Designing an antibody Fv against a bacteriocin immunity protein

The target was a bacteriocin immunity protein from Lactiplantibacillus fabifermentans.

Target sequence: MRSEAKGIVRALYDDLSQAPVAGTADIMEVLGKVMQRLNDPDQSEVKIINRLAGYIAFTVFTNKIRFTKTQNLLVSQLMSAADNGLYQGNYGDKSWF

Starting Fv, numbered sequentially along each chain: VH: EVQLVESGGGLVQPGGSLRLSCAASGFDIDDYMIHWVRKAPGKGLEWVARILAQINFTRYADSVKGRFTISADTSKNTAYLQMNSLRAEDTAVYYCSRDIERGPAGLDYWGQGTLVTVSS VL: DIQMTQSPSSLSASVGDRVTITCRASQDIDNYLAWYQEKPGKAPKLLIYSATSLQSGVPSRFSGSRSGTDFTLTISSLQPEDFATYYCQQDYNFIVTFGQGTKVEIK

Computed backbone of the complex, before any changes:
Amino acid sequence: MRSEAKGIVRALYDDLSQAPVAGTADIMEVLGKVMQRLNDPDQSEVKIINRLAGYIAFTVFTNKIRFTKTQNLLVSQLMSAADNGLYQGNYGDKSWF
Amino acid sequence: EVQLVESGGGLVQPGGSLRLSCAASGFDIDDYMIHWVRKAPGKGLEWVARILAQINFTRYADSVKGRFTISADTSKNTAYLQMNSLRAEDTAVYYCSRDIERGPAGLDYWGQGTLVTVSS
Amino acid sequence: DIQMTQSPSSLSASVGDRVTITCRASQDIDNYLAWYQEKPGKAPKLLIYSATSLQSGVPSRFSGSRSGTDFTLTISSLQPEDFATYYCQQDYNFIVTFGQGTKVEIK
């Protein structure tokens, strides 16, 4: 999931920029931060992507976000890339990024 | 109003498979996380799995990981639990439930439960 | 996994008694805790969500409190319909765990 996850993150960011969805401002901010973190070879991609997946799921649920079909496919790809079972604290806390 | 109805329970031999359904009404499963929770005879509540259907976000208890798969068909407003490689300790009443509309913890609506018996 | 240690495992009480049930989390879980009532042959019923908030339709004799990682369910004046098993449940990291349960019985 290494370079493929980074590509999915970028594609989701770009799609949300061109087709904005209500309630996604914090997700956009986090996606930007994740793209920067994934450029750092000292950062754990697995840990970052697992945390991102949880954050998106929490925010979609709490903000009742309805993505476009394309965005849902990209987000679903991120969810498939995430490794289940790694604990990373409060998933709603964007300050982790 | 909000309702969850489980179906698909029954008697199955160890190593067998069974698929449970959770038909939701009164809300859209794309907006809520759906859970499976079980209660074995003489034991307490044990969480099994969750899904947020819109984005296919899933999580599993370690005891079922690799054997059970939670899924959803949003056009039918229905969640499913595919149970493979069943064991005697999987014998339980299986409930589906949903997260409270807002906030971090609470399952506010539950179905009636469906009994799964794994016995030779 | 976050372990929820619930105590006592059972207790005997009379109608009108004040009942206190405790859960301790193995780590910080913020207020991501719920309490449930279970009666034989019936699905669990949510009593308290977010550690301290009373669910709609639940009598005000039920209350929840938090001190750090210690959580308490209190029934201020036990009623005949309150004889049941009670569970705490955490959902801090999307991996849900329940306490072992507390059976409240007639003295």
């Amino acid at each position: 999931m290494r370079s493929e996850a980074k590509g999915i993150v970028r594609a989701l960011y770009d799609d949300l920029s061109q087709a904005p969805v209500a309630g996604t401002a914090d997700i956009m901010e986090v996606l930007g931060k994740v793209m920067q973190r994934l450029n750092d070879p000292d950062q754990s991609e697995v840990k970052i992507i697992n945390r991102l997946a949880g954050y998106i799921a929490f925010t979609v649920f709490t903000n009742k976000i309805r993505f476009t079909k394309t965005q849902n496919l990209l987000v679903s790809q991120l969810m498939s890339a995430a490794d289940n079972g790694l604990y990373q604290g409060n998933y709603g806390d964007k300050s982790w990024f | 109003e909000v309702q969850l109805v489980e179906s698909g329970g029954g008697l199955v031999q160890p190593g067998g498979s069974l698929r449970l359904s959770c038909a939701a009404s009164g809300f859209d499963i794309d907006d809520y996380m759906i859970h499976w929770v079980r209660k074995a005879p003489g034991k307490g509540l044990e969480w099994v799995a969750r899904i947020l259907a819109q984005i296919n976000f899933t999580r599993y208890a370690d005891s079922v990981k690799g054997r059970f798969t939670i899924s959803a068909d949003t056009s039918k407003n229905t969640a499913y639990l595919q149970m493979n490689s069943l064991r005697a300790e999987d014998t339980a009443v299986y409930y589906c439930s949903r997260d409270i509309e807002r906030g971090p913890a609470g399952l506010d609506y539950w179905g009636q439960g469906t009994l799964v018996t794994v016995s030779s | 996994d976050i372990q929820m240690t619930q105590s006592p495992s059972s207790l005997s009480a009379s109608v009108g008694d004040r009942v206190t049930i405790t859960c301790r989390a193995s780590q910080d879980i913020d207020n991501y805790l719920a309490w449930y009532q279970e009666k034989p042959g019936k699905a669990p019923k949510l009593l308290i969500y977010s550690a301290t908030s009373l669910q709609s339709g639940v009598p005000s004799r039920f209350s929840g409190s938090r001190s750090g990682t210690d959580f308490t369910l209190t029934i201020s004046s036990l009623q005949p319909e309150d004889f049941a098993t009670y569970y705490c449940q955490q959902d801090y990291n999307f991996i849900v765990t329940f306490g072992q349960g507390t059976k409240v019985e007639i003295k």

All structures and binding outcomes here were predicted from modeled complexes, not measured.

The first step combined VH D28E, VH Q54E and VL Y32H. VH Asp28 formed a salt bridge with target Arg66, VH Gln54 hydrogen-bonded to the backbone of target Ile65 and Phe67, and VL Tyr32 bonded to target Asn90. Predicted binding was greatly reduced. VH Glu28 and VL His32 made no lasting contact, and VH Glu54 bonded only to target Asn72. Glutamate lacks glutamine's amide hydrogens and cannot donate to backbone carbonyls, which may explain part of the loss.

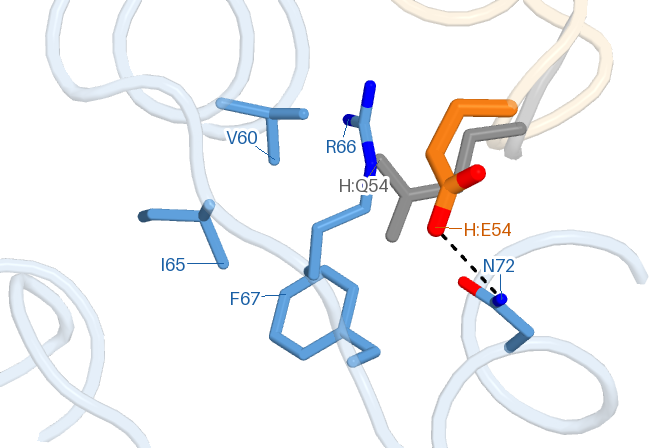
VH Q54E near target Ile65, Arg66, Phe67 and Asn72, with the old side chain gray, the new one orange and target residues blue. Each close-up shows one of several predicted models, with close polar atoms joined by dashes; the text goes by what most predictions agree on, which may be fewer bonds.

Step 2 applied VH I55V and VH D99E to the starting design. In CDR-H2, VH Ile55 nestled among target Ala57, Val60, Phe67, Val75 and Met79, while VH Asp99 lay against target Phe61. The variant ranked worse. VH Glu99 still met that ring, but VH Val55 lost target Ala57, Val60 and a backbone hydrogen bond to Ser76. The shorter side chain probably underfilled this hydrophobic pocket.

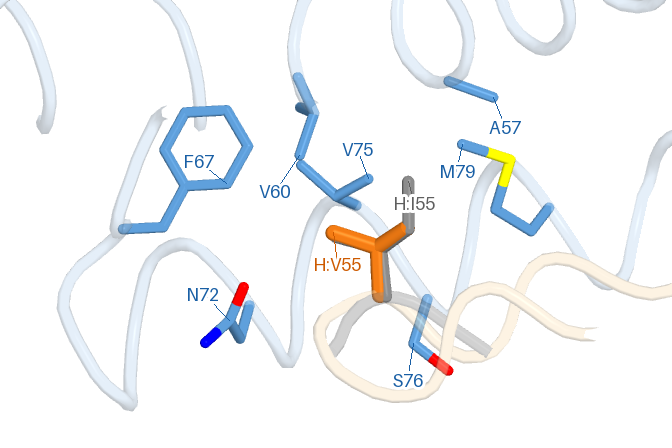
VH I55V among target Ala57, Val60, Phe67, Val75, Ser76 and Met79.

Step 3 paired VH I100V with VL Y92T. VH Ile100 grazed target Phe61, and VL Tyr92 rested on target Gly89 and Asn90, bonding to the latter's backbone. Predicted binding improved, making this the running best. Both new residues touched the target only lightly, and VL Tyr32 lost its hydrogen bond. However, VH Met33 and VH Pro104 now met target Phe61, and the proline also reached target Tyr91. Removing bulk may have let neighboring residues settle against these rings.

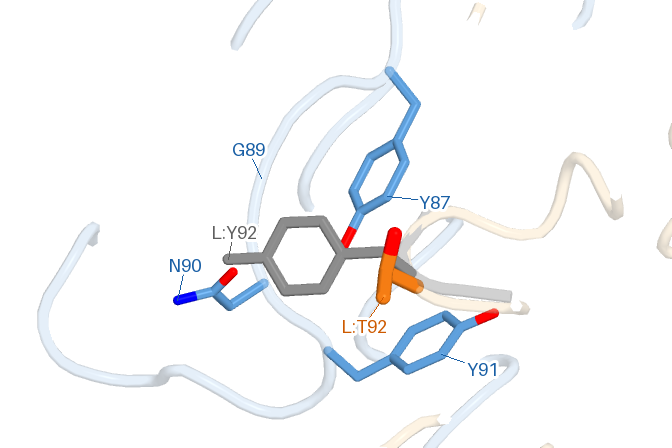
VL Y92T beside target Tyr87, Gly89, Asn90 and Tyr91.

In step 4 the mutations were VH L107F, VL D30S and VL N93R. Of the old residues, only VL Asn93 reached the target, brushing its Tyr87, Gly89 and Tyr91. The design ranked better, and all three mutations were carried forward. VL Arg93 hydrogen-bonded to target Asn90, although VL Asp91 lost a backbone bond to target Tyr91. Arginine's long reach plausibly suited this loop, but the other mutations could have helped indirectly.

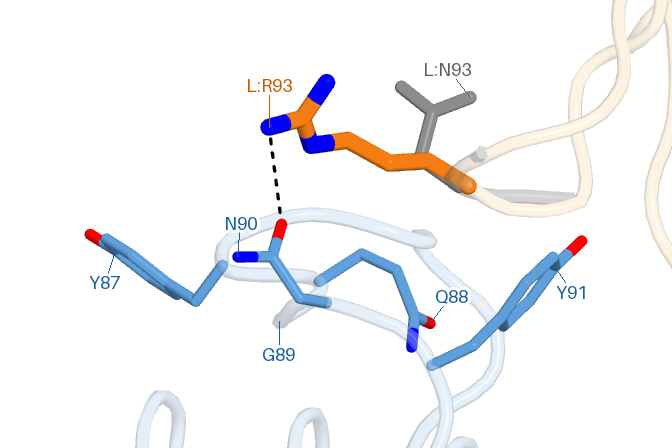
VL N93R beside the target loop from Tyr87 to Tyr91.

Step 5 introduced VH E101P, VH G103R and VL R93N. VH Glu101 made a backbone hydrogen bond to target Lys64, VH Gly103 skimmed target Phe61 and Thr62, and VL Arg93 bonded to target Asn90. The result ranked far worse. VH Pro101 met target Phe61 and Lys64, and VH Arg103 met target Phe58 and Thr62, but both hydrogen bonds disappeared. Proline restricts the backbone and has no amide hydrogen, so it may have disturbed CDR-H3.

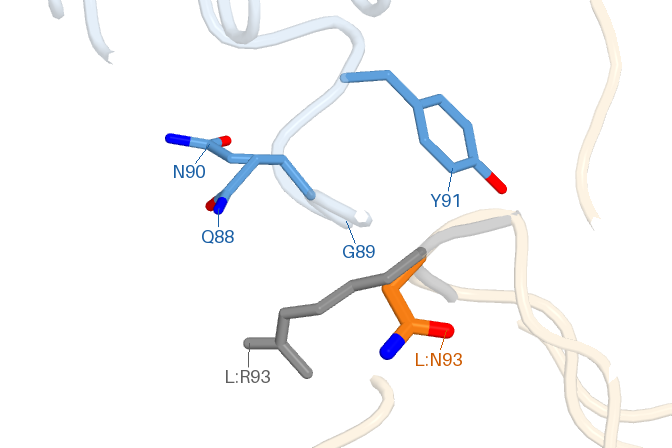
VL R93N near target Gln88, Gly89, Asn90 and Tyr91.

Step 6 changed CDR-L3 with VL T92Y and VL I95L. VL Thr92 just reached target Tyr91, and VL Ile95 had no lasting contact. Predicted binding was reduced. The restored VL Tyr92 returned to target Gly89 and Asn90, while VH Pro104, VL Tyr32 and VL Asp91 each lost an interaction with target Tyr91. As step 3 had suggested, a large ring here seemed to cost its neighbors more than it contributed.

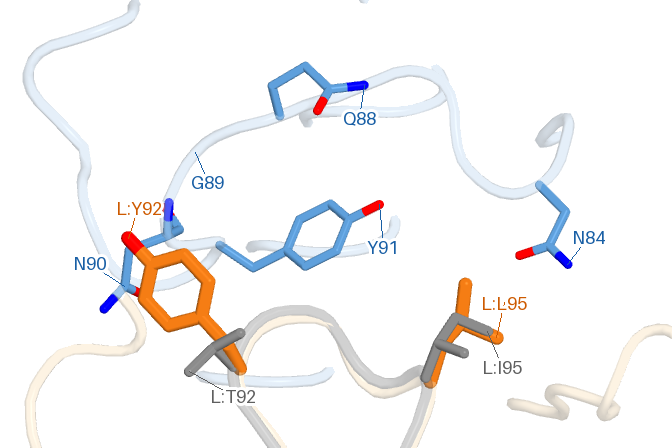
VL T92Y and VL I95L with target Asn84, Gln88, Gly89, Asn90 and Tyr91.

Next came VH D30A, VH Y32N and VH G103S, in step 7. VH Asp30 made glancing contact with target Arg66, VH Tyr32 with target Phe61 and Lys64, and VH Gly103 with target Phe61 and Thr62. Predicted binding was essentially unchanged, and the step 4 design remained the running best. The replacements stayed peripheral. Backbone bonds to target Lys64 gave way to a salt bridge from VH Glu101, and VH Arg50 bonded to target Tyr91, so gains and losses may have balanced.

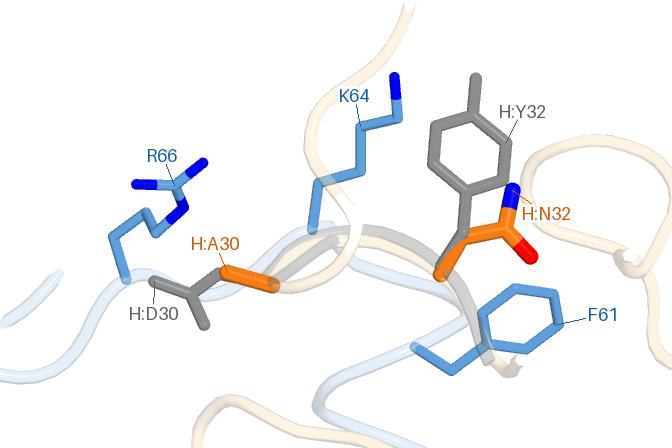
VH Y32N and VH D30A near target Phe61, Lys64 and Arg66.

Step 8 brought together VH Y32E, VH I55M and VH D99M. VH Tyr32 lay at the edge of target Phe61 and Lys64, VH Ile55 filled the hydrophobic pocket, and VH Asp99 adjoined target Phe61. This design ranked much worse, despite a new salt bridge from VH Glu32 to target Lys64. VH Met99 kept the ring contact, while VH Met55 reached target Ile56 but lost Phe67 and the Ser76 bond. Like valine, methionine probably matched the pocket's shape less well than isoleucine.

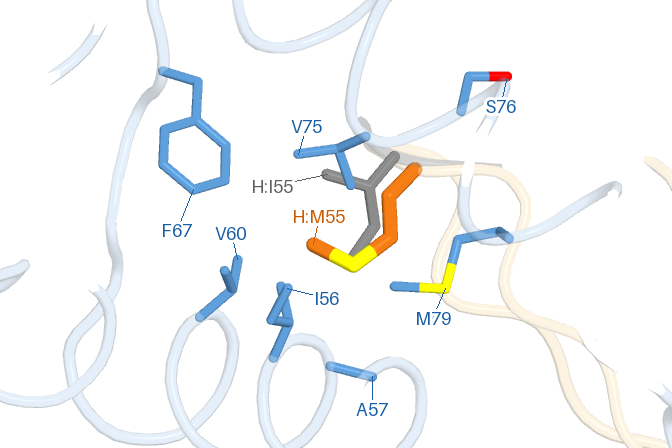
VH I55M among target Ile56, Ala57, Val60, Phe67, Val75, Ser76 and Met79.

Step 9 tested VH L52T, VH Q54K and VL Y32L. VH Leu52 rested on target Val60, VH Gln54 bonded to the backbone of target Ile65 and Phe67, and VL Tyr32 leaned on target Tyr91. Predicted binding was sharply reduced. The complex could not be modeled reliably, leaving the new contacts unknown. Lysine beside target Arg66 might have been repelled, and like glutamate it lacked the neutral amide that seemed to suit this site.

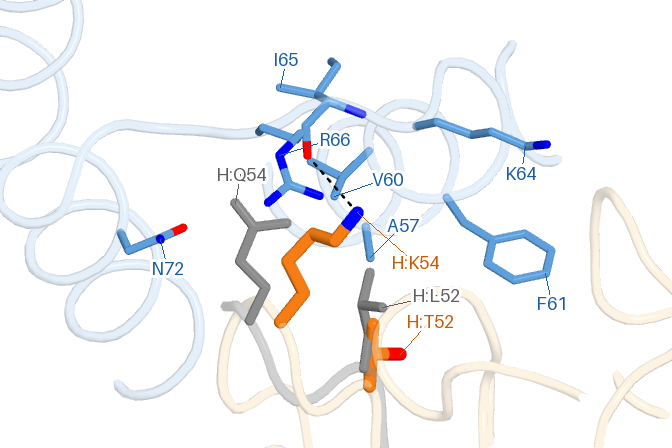
VH Q54K and VH L52T with target Val60, Lys64, Ile65, Arg66 and Asn72.

Step 10 comprised VH A105L, VL T92L and VL I95L. VL Thr92 lightly touched target Tyr91, while VH Ala105 and VL Ile95 made no persistent contact. The variant ranked better and became the running best. The leucines added no direct contacts, but VL Asp91 regained its backbone bond to target Tyr91, and VL Arg93 settled against target Gln88 and Gly89. They may have helped by shaping the binder's loops. VL I95L had also appeared in step 6, which made the tyrosine the likelier liability there.

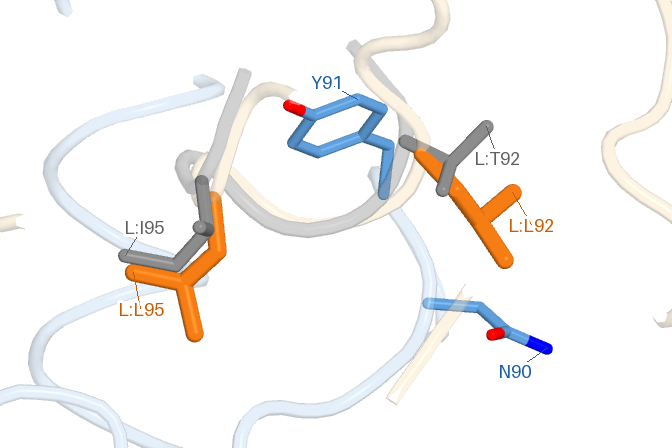
VL T92L and VL I95L near target Asn90 and Tyr91.

Step 11 made two conservative mutations, VH L52I and VL Y32F. VH Leu52 now contacted target Val60 and Phe61, and VL Tyr32 lay against target Tyr91. The pair ranked far worse. VL Phe32 kept its partner and added target Phe58. VH Ile52 traded target Val60 for Ala57, and VH Ile55 also lost Val60. Branching nearer the backbone, as with threonine earlier, may have disrupted CDR-H2 packing, though the missing tyrosine hydroxyl could also have mattered.

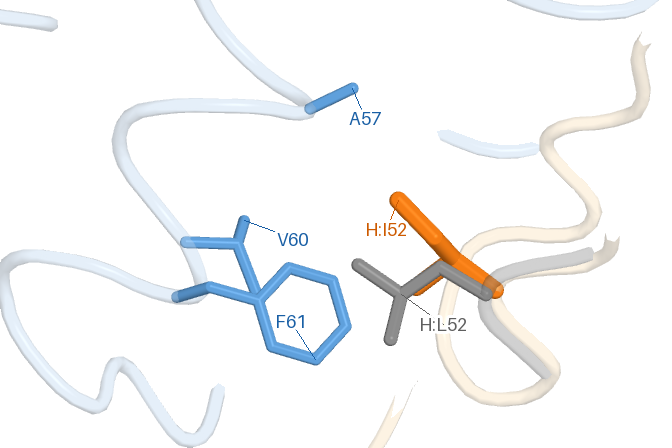
VH L52I beside target Ala57, Val60 and Phe61.

For step 12, VH R59P accompanied VL F94I. VH Arg59 ran along target Asn84 and Gly85 and bonded to Gln88, while VL Phe94 sat among target Gly54, Ala57, Phe58, Gln88 and Tyr91. Predicted binding was reduced. VH Pro59 only brushed target Gly85, and VL Ile94 retained only target Tyr91. Both replacements were probably too compact to span these surfaces.

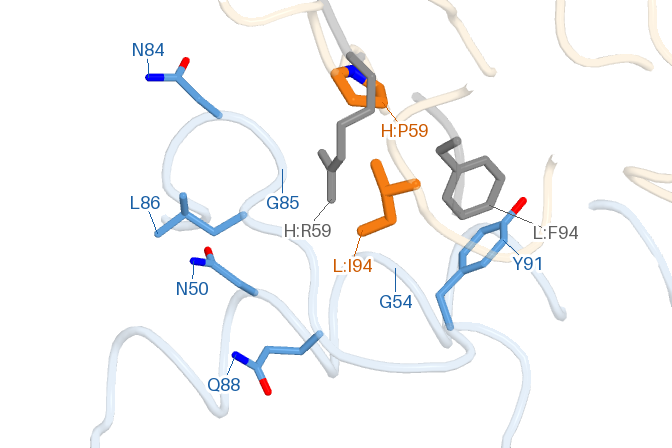
VL F94I and VH R59P with target Gly54, Asn84, Gly85, Gln88 and Tyr91.

Step 13 involved VL Y32V, VL D91Y and VL R93N. VL Tyr32 contacted target Tyr91, VL Asp91 hydrogen-bonded to it, and VL Arg93 stretched along target Gln88 to Asn90. A large reduction in predicted binding followed. VL Asn93 bonded to the backbone of target Tyr87, Gly89 and Tyr91, but VL Val32 and VL Tyr91 made no stable contact. The new bonds apparently could not offset the lost ring packing and aspartate bonds.

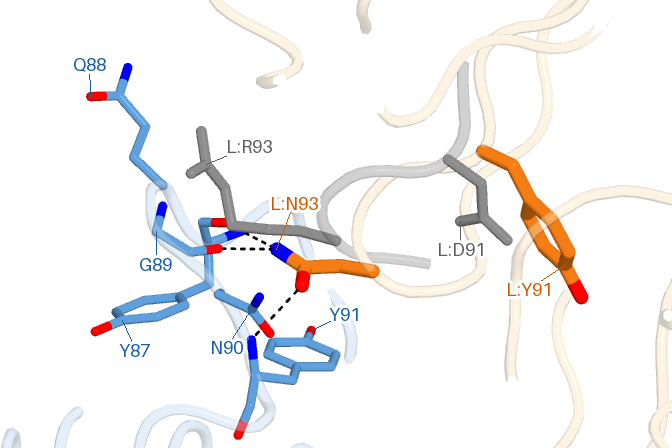
VL R93N and VL D91Y beside target residues Tyr87 to Tyr91.

Step 14 mutated both chains, with VH Y32Q and VL Y32I. The VH tyrosine grazed target Phe61, and the VL tyrosine lay against target Tyr91. The design ranked worse. VH Gln32 made fuller contact with its ring, but VL Ile32 lost touch with the target, and VH Arg59 lost its bond to target Gln88. An aliphatic side chain at VL 32 again seemed unable to replace tyrosine.

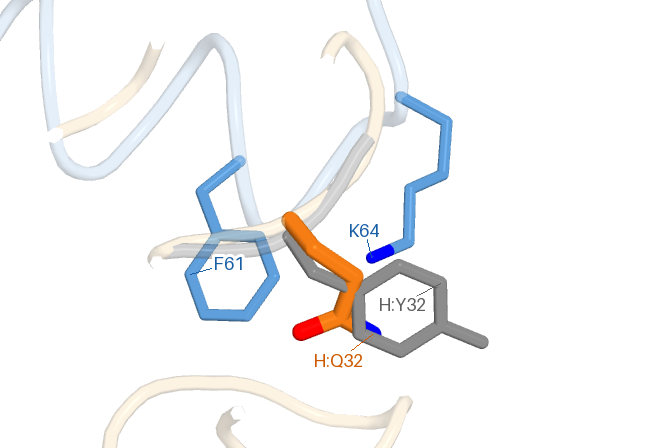
VH Y32Q near target Phe61 and Lys64.

In step 15, VH R102E and VL R93D reversed two charges. VH Arg102 skimmed target Thr62, and VL Arg93 followed target Gln88 to Asn90, bonding to the asparagine. Predicted binding was reduced. VH Glu102 remained marginal, VL Asp93 met only target Tyr91, and VH Arg59 lost target Gly85 and Gln88. Since this target loop had no charged side chains, lost reach and hydrogen bonding were likelier causes than local repulsion.

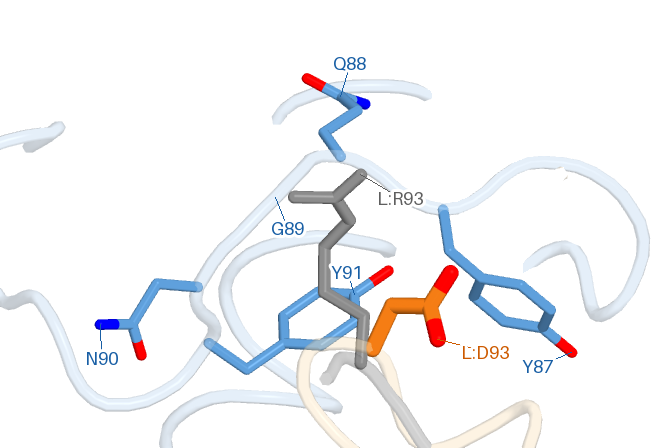
VL R93D beside target residues Tyr87 to Tyr91.

Step 16 replaced the same arginines, at target Thr62 and along target Gln88 to Asn90, through VH R102H and VL R93N. This variant ranked worse. VH His102 gained a bond to the backbone of target Thr62 and contact with Lys64. VL Asn93 kept only target Gln88, and VH Arg59 again lost target Gly85 and Gln88. The short residue at VL 93 was the more likely cause.

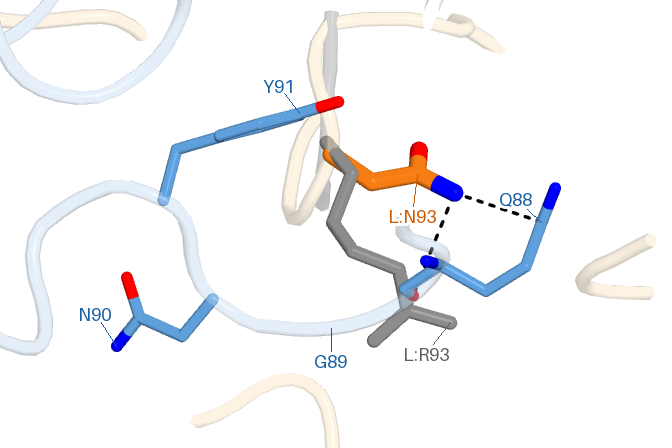
VL R93N with target Gln88, Gly89, Asn90 and Tyr91.

The overall best was the step 10 design, which ranked far better than the start and had a confidently predicted interface. It carried VH I100V, A105L and L107F, and VL D30S, Y92L, N93R and I95L.

Final Fv: VH: EVQLVESGGGLVQPGGSLRLSCAASGFDIDDYMIHWVRKAPGKGLEWVARILAQINFTRYADSVKGRFTISADTSKNTAYLQMNSLRAEDTAVYYCSRDVERGPLGFDYWGQGTLVTVSS VL: DIQMTQSPSSLSASVGDRVTITCRASQDISNYLAWYQEKPGKAPKLLIYSATSLQSGVPSRFSGSRSGTDFTLTISSLQPEDFATYYCQQDLRFLVTFGQGTKVEIK

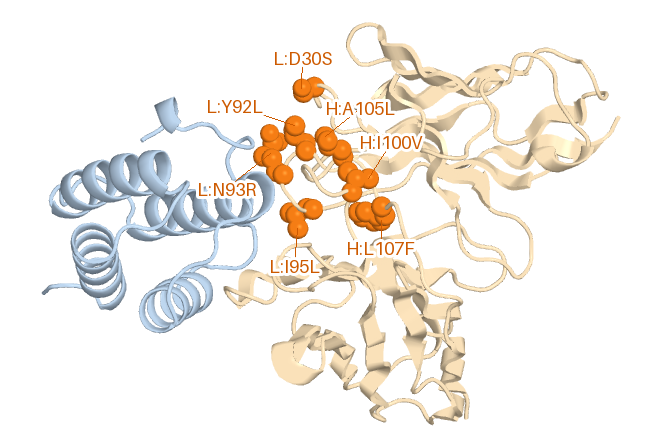
The final complex, with the target pale blue, the binder pale orange and side chains differing from the start shown as orange spheres.

Because mutations always came in groups, each preference was an inference. The predictions favored a closely fitted hydrophobic core: VH Ile55 in the pocket bounded by target Val60, Phe67, Val75 and Met79, flanked by VH Leu52 and VH Phe57, with VH Met33 and VH Pro104 against target Phe61. Beside it, they favored the neutral amide of VH Gln54 on the target backbone, and VH Asp28 and VH Asp31 at target Arg66.

Along the target stretch from Asn84 to Tyr91, they favored long arginines at VH 59 and VL 93, tyrosine at VL 32, phenylalanine at VL 94, a hydrogen-bonding aspartate at VL 91, and leucine or threonine rather than tyrosine at VL 92. They disfavored charge at VH 54, reshaped side chains at VH 52 and 55, proline at VH 59 or 101, shortening VL Arg93, and every tested replacement of VL Tyr32.